# Fitting a two-helix minibinder to a histidine kinase

The surface covered by this binder was mainly a β-sheet face of a HAMP domain-containing histidine kinase from Bacteroidota. Hydrophobic side chains filled its middle, with polar and charged groups around them and a helix along one edge.

Target sequence: MQIQQITSTLFPPKNPTLHTIVNELIHDAAALAVHNRNFVINNIPADLRIEANGTIVTSVLSKLFNTVFRHTQNSGILISAKVYGMVVLVQVKSNGQISPALPEDLGHASQKARTTGGVVEVVHYENKEASVAYCFLNVAAVA

Starting binder sequence: MSKKKKKKKKEKIKLAEAFITIFIAYLKIRKKKKKSKKDKKKKKKLYKQMSRILKRFVKVLDED

The 64-residue binder laid two helices across this face; every residue numbered above 64 here belongs to the target. Each candidate was made from the best design so far, called the parent. All structures and outcomes came from comparing computed interfaces, and none was measured.

## 1. D62N

Think of D62N as neutral for predicted binding. On the binder's second helix, Asp62 had formed a salt bridge with target Lys93. Asn62 offered a hydrogen bond instead, suggesting that the charge was dispensable. The parent stayed.

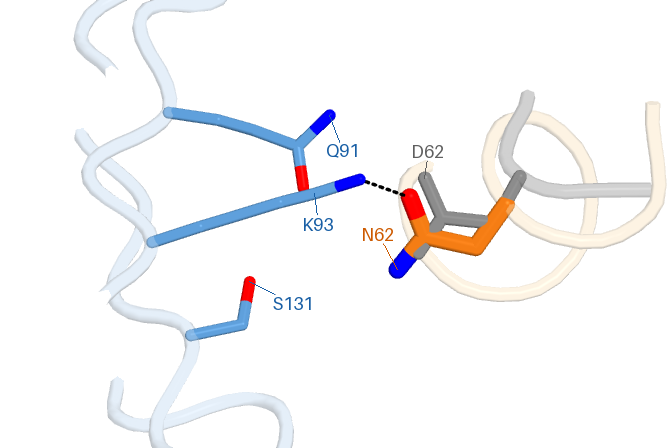
D62N, with the old side chain gray, the new one orange, and target Gln91, Lys93 and Ser131 blue. The close-ups each come from a single predicted structure, whose polar contacts are dashed; some don't hold up in repeat predictions, and the text doesn't count them.

## 2. K59R

K59R was expected to leave affinity intact. Lys59, on the second helix, had no stable partner, and arginine only grazed target Val123, apparently adding little. The substitution was not kept.

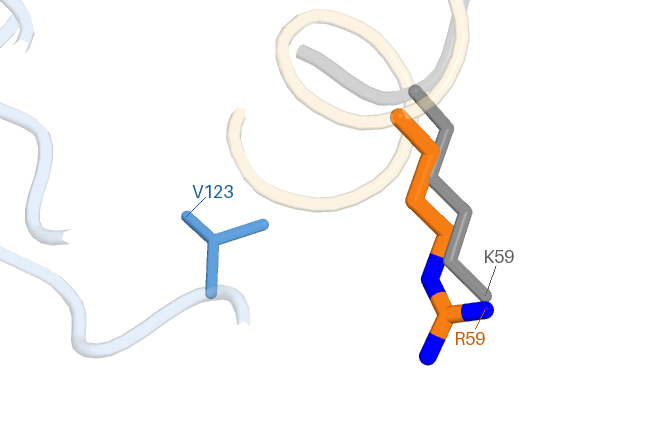
K59R beside target Val123.

## 3. S51E+F57S

The S51E+F57S candidate bound worse in the prediction and was discarded. In the parent's second helix, Ser51 hydrogen-bonded to target Glu121 and Phe57 rested on Tyr84. The candidate could not be placed reliably, so repulsion between glutamates and lost aromatic packing were only possible explanations.

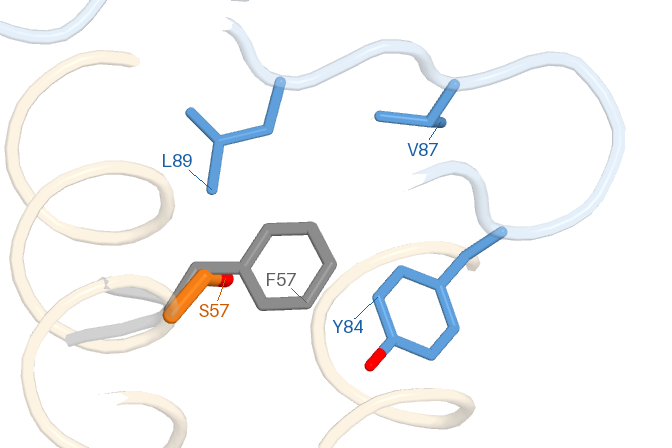
F57S laid onto the parent's pose, near target Tyr84, Val87 and Leu89.

## 4. K12M+V58N

Against the parent, K12M+V58N likely lost on predicted binding and was dropped. First-helix Lys12 had leaned on target Tyr84, and second-helix Val58 on Leu89 and Val123. The new pose was uncertain. A polar amide may have suited Val58's hydrophobic neighbors poorly, though neither substitution was tested alone.

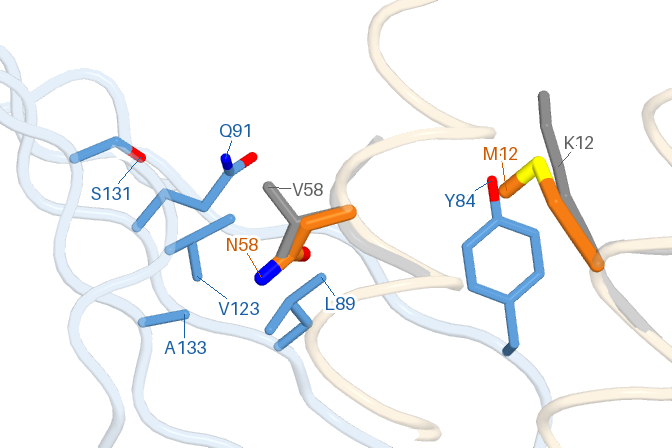
V58N and K12M overlaid on the parent's pose, with target Tyr84, Leu89 and Val123.

## 5. R30K+D62N

R30K+D62N amounted to a neutral change in modelled binding. First-helix Lys30 kept arginine's packing against target Thr115 and added a hydrogen bond to its backbone, while Asn62 bonded to Gln91 and Lys93. Losing the salt bridge and binder Tyr47's bond to Ser110 may have offset these gains. The parent remained.

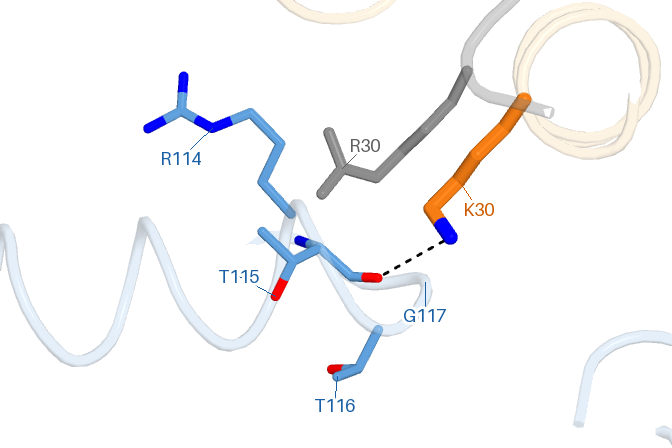
R30K near target Arg114, Thr115 and Thr116.

## 6. F23N+L54Y

F23N+L54Y was expected to lower affinity and was rejected. First-helix Phe23 had covered target Gly117, Gly118 and Leu137, while second-helix Leu54 sat among Val119, Glu121, Ala133 and Cys135. No dependable pose emerged. Asparagine plausibly removed a broad hydrophobic contact, and tyrosine may have crowded leucine's space.

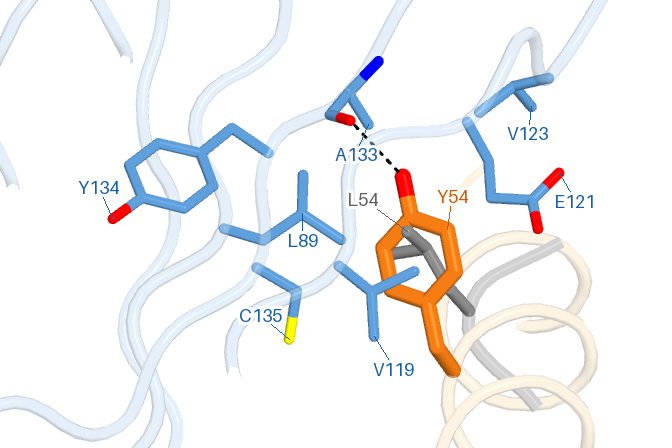
L54Y among target Val119, Glu121, Ala133 and Cys135.

## 7. F19W+L61V

The F19W+L61V candidate was predicted to bind better and became the parent. On the first helix, Trp19 retained target Val119 and Cys135 but exchanged Val87 and Leu137 for Phe136. On the second, Val61 kept Lys82 and Tyr84 while releasing Leu89. Binder Phe23 also reached Val142. The larger ring may have covered the hydrophobic sheet better, but the gain belonged to the pair.

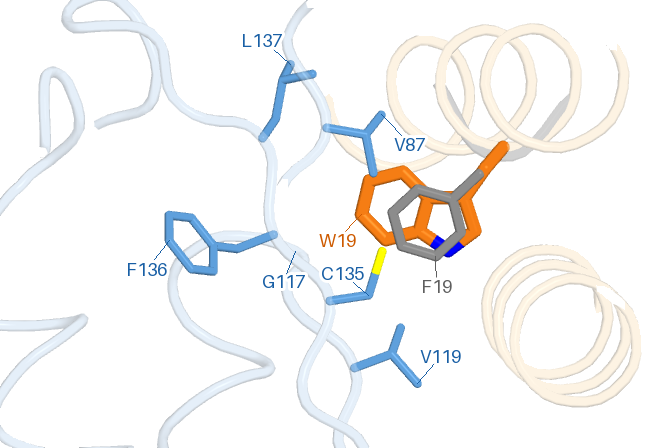
F19W with target Val87, Val119, Cys135, Phe136 and Leu137.

## 8. S51H+L54F

Against the new parent, S51H+L54F likely lost heavily on computed binding and was set aside. Binder Ser51 had bonded to target Glu121, and Leu54 had fitted against the sheet beside it. Two bulky rings may have held the helix off that surface, although the pose was too uncertain to show this.

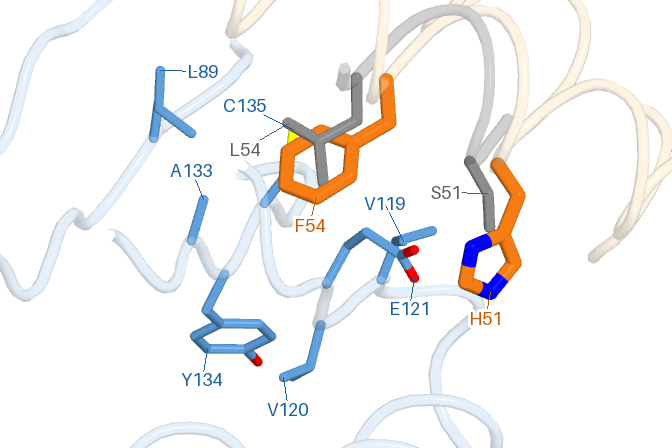
L54F and S51H near target Val119, Glu121, Ala133 and Cys135.

## 9. I20G+K55R

Think of I20G+K55R as an upgrade to predicted binding; both were carried forward. Second-helix Lys55 had merely rested against target Glu121, whereas Arg55 added a salt bridge to it and a hydrogen bond to the Val122 backbone. On the first helix, Gly20 surrendered most of isoleucine's contact with Val87 and Leu137, but binder Trp19 and Ile24 took up those partners. The polar bonds, the repacking or both could have helped.

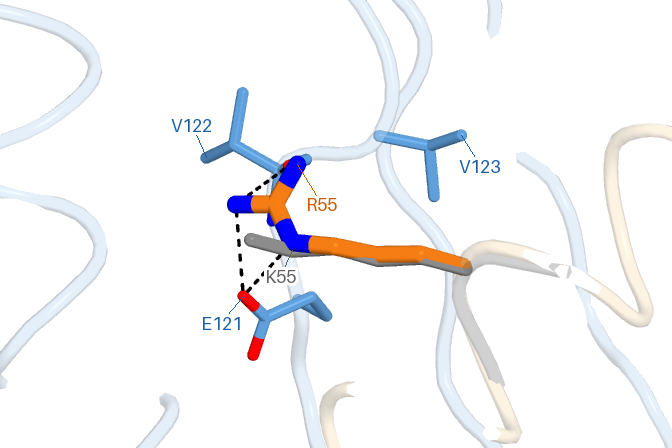
K55R beside target Glu121, Val122 and Val123.

## 10. K31D+Y47L

K31D+Y47L was expected to reduce affinity, so the parent stood. Second-helix Tyr47 had hydrogen-bonded to target Ser110 and lain against Arg114 and Val119. Leucine, shorter and lacking a hydroxyl, retained only Arg114. First-helix Asp31 lost lysine's faint touch on Val142. The tyrosine looked like the larger loss, but its effect was not isolated.

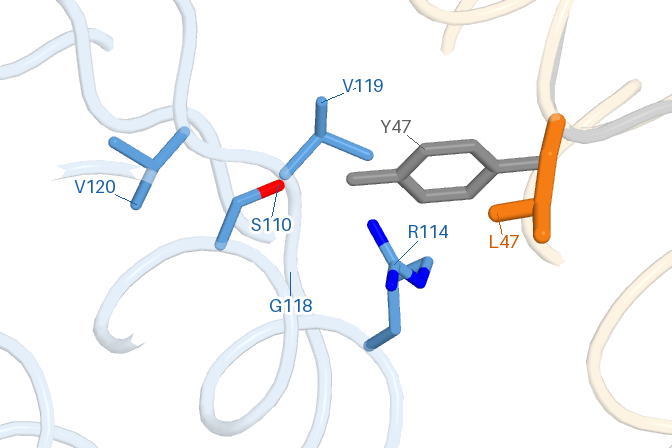
Y47L with target Ser110, Arg114 and Val119.

## 11. A16R+F57Y

The A16R+F57Y candidate was predicted to bind far worse and was discarded. First-helix Ala16 had nestled against target Tyr84 and Val87, and binder Phe57 against Tyr84 and Leu89. With no trustworthy pose, one could only infer that this patch had little room for a long charged side chain or an extra hydroxyl.

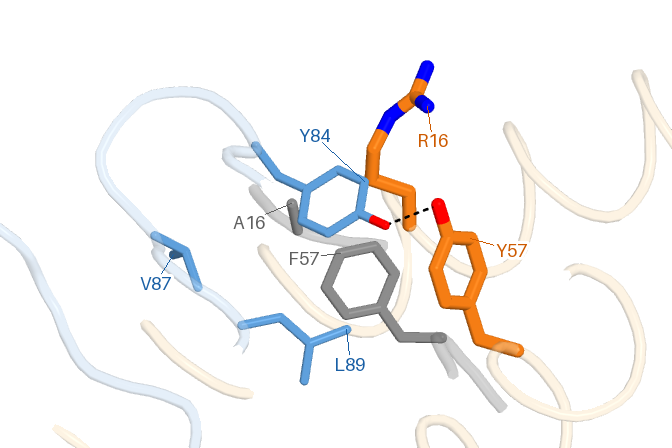
F57Y and A16R around target Tyr84, Val87 and Leu89.

## 12. W19Y+F57E

Against the parent, W19Y+F57E likely lost by a wide margin on modelled binding and was dropped. Binder Trp19 had spanned target Val87, Val119, Cys135 and Phe136, while Phe57 covered Tyr84 and Leu89. The new contacts were unresolved, but shrinking one ring and replacing the other with a charge could each have weakened hydrophobic packing.

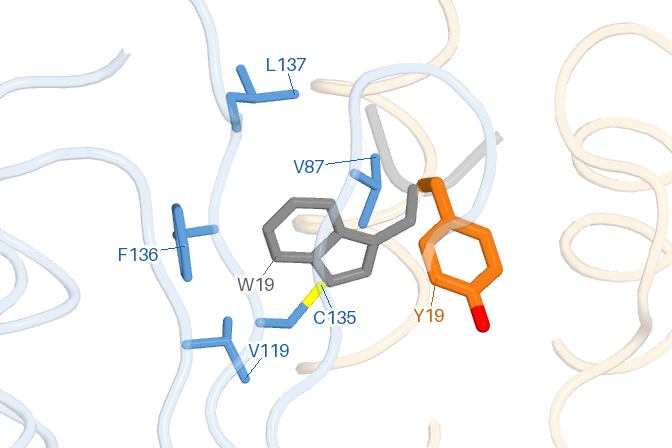
W19Y near target Val87, Val119, Cys135 and Phe136.

## 13. V58E

V58E was a large downgrade to predicted binding and was rejected. Binder Val58 had sat against target Leu89 and Val123. Although the candidate found no convincing pose, this lone substitution suggested a high cost for burying charge there, consistent with the earlier loss involving Asn58.

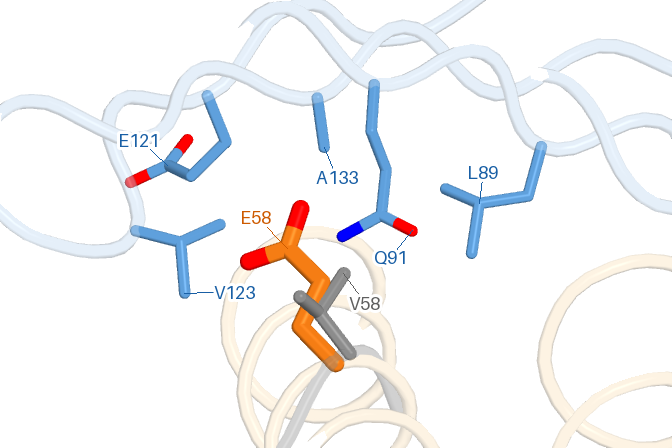
V58E placed on the parent's pose, with target Leu89, Glu121 and Val123.

## 14. L27V+D64N

L27V+D64N was expected to raise affinity and became the parent. First-helix Leu27 had lacked a lasting contact, whereas Val27 met Val142 in a target loop. The binder's last residue had no consistent partner as aspartate or asparagine. The new hydrophobic contact offered one explanation, though removing a charge might also have mattered.

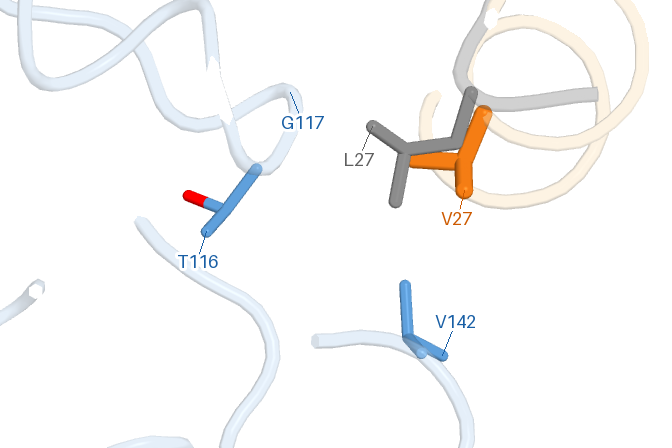
L27V near target Thr116, Gly117 and Val142.

## 15. K12Y+R30G

The K12Y+R30G candidate bound about as well in the prediction and was not adopted. Binder Tyr12 leaned on target Tyr84 as lysine had. Gly30 gave up arginine's hydrogen bonds to the Arg114 and Thr115 backbones. Either those bonds contributed little or the tyrosine compensated.

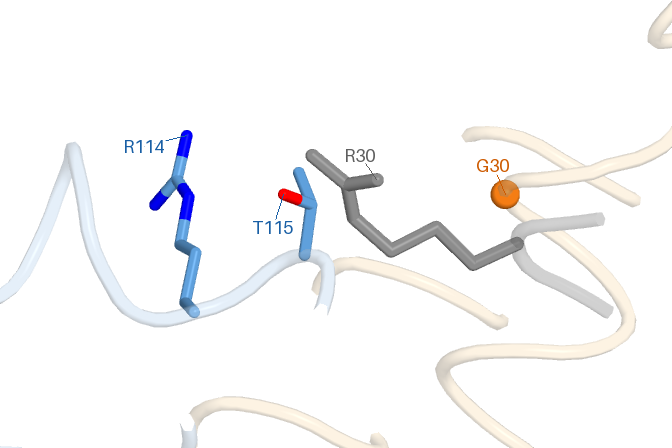
R30G beside target Arg114 and Thr115.

## 16. K12E

Against the parent, K12E likely won on predicted binding and was carried forward. Binder Glu12 preserved the packing against target Tyr84 and added a hydrogen bond to it. A carboxylate is a good acceptor for a tyrosine hydroxyl, which plausibly explained the gain.

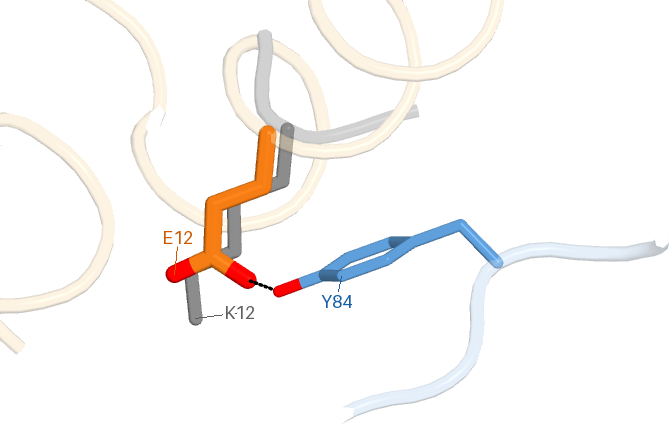
K12E beside target Tyr84.

## 17. K31R+D62N

Think of K31R+D62N as neutral for computed binding; the parent stayed. Binder Lys31 had bonded to the backbone of target Val142, and arginine bonded to those of Ala141 and Ala143 instead. Asn62 kept Gln91 and again traded the Lys93 salt bridge for a hydrogen bond. Comparable polar contacts seemed to replace one another.

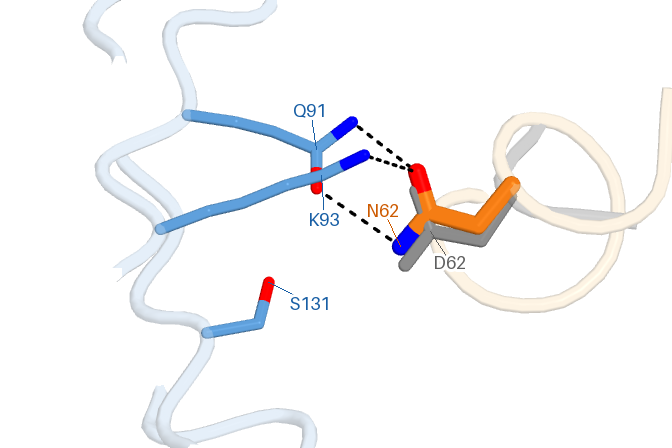
D62N with target Gln91, Lys93 and Ser131.

## 18. G20W+R55Y

G20W+R55Y was expected to leave affinity about unchanged and was not kept. Binder Trp20 settled against target Val87 and Leu137, which glycine had only brushed. Tyr55 met Val123 but forfeited arginine's bonds to Glu121 and Val122, and binder Ser51 lost its hydrogen bond to Glu121. Added packing may have balanced the polar losses.

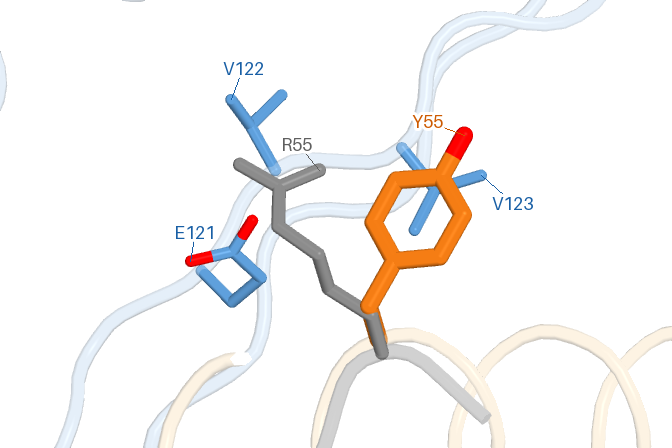
R55Y near target Glu121, Val122 and Val123.

## What the target wanted from a binder

The best design was candidate 16, carrying K12E+F19W+I20G+L27V+K55R+L61V+D64N. It was predicted to bind far better than the start, with a confidently modelled interface.

Final binder sequence: MSKKKKKKKKEEIKLAEAWGTIFIAYVKIRKKKKKSKKDKKKKKKLYKQMSRILRRFVKVVDEN

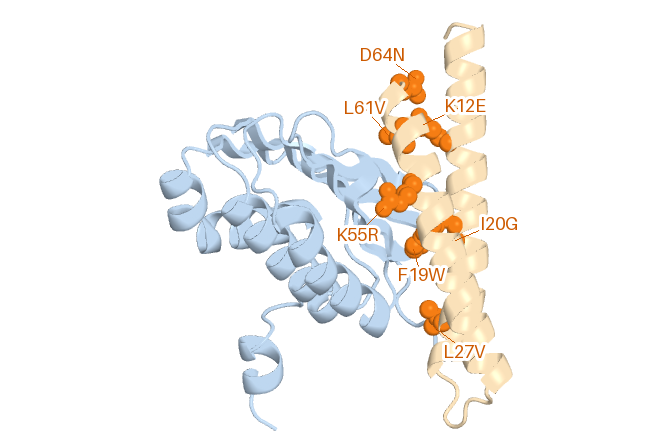
The whole final complex, with the target pale blue, the binder pale orange and side chains that differ from the start as orange spheres.

The predictions favored a closely fitted hydrophobic center. Binder aromatics Trp19, Phe23 and Phe57, with compact Ala16 and aliphatic Leu54 and Val58, covered the target around Tyr84, Leu89, Val119, Cys135 and Leu137. Tyr47 extended that cover to target Arg114, and Val27 to Val142.

Around the rim, they favored matched polar partners: binder Glu12 for target Tyr84, and small Ser51 with Arg55 for Glu121. Position 62 accepted an acid or an amide, while positions 20, 30 and 55 tolerated very different side chains in paired substitutions.

They argued most directly against a negative charge at binder position 58. Less certainly, because those substitutions came in pairs, they favored avoiding polar replacements at 23 and 57, extra bulk at 16, 51 and 54, and loss of the tyrosine at 47.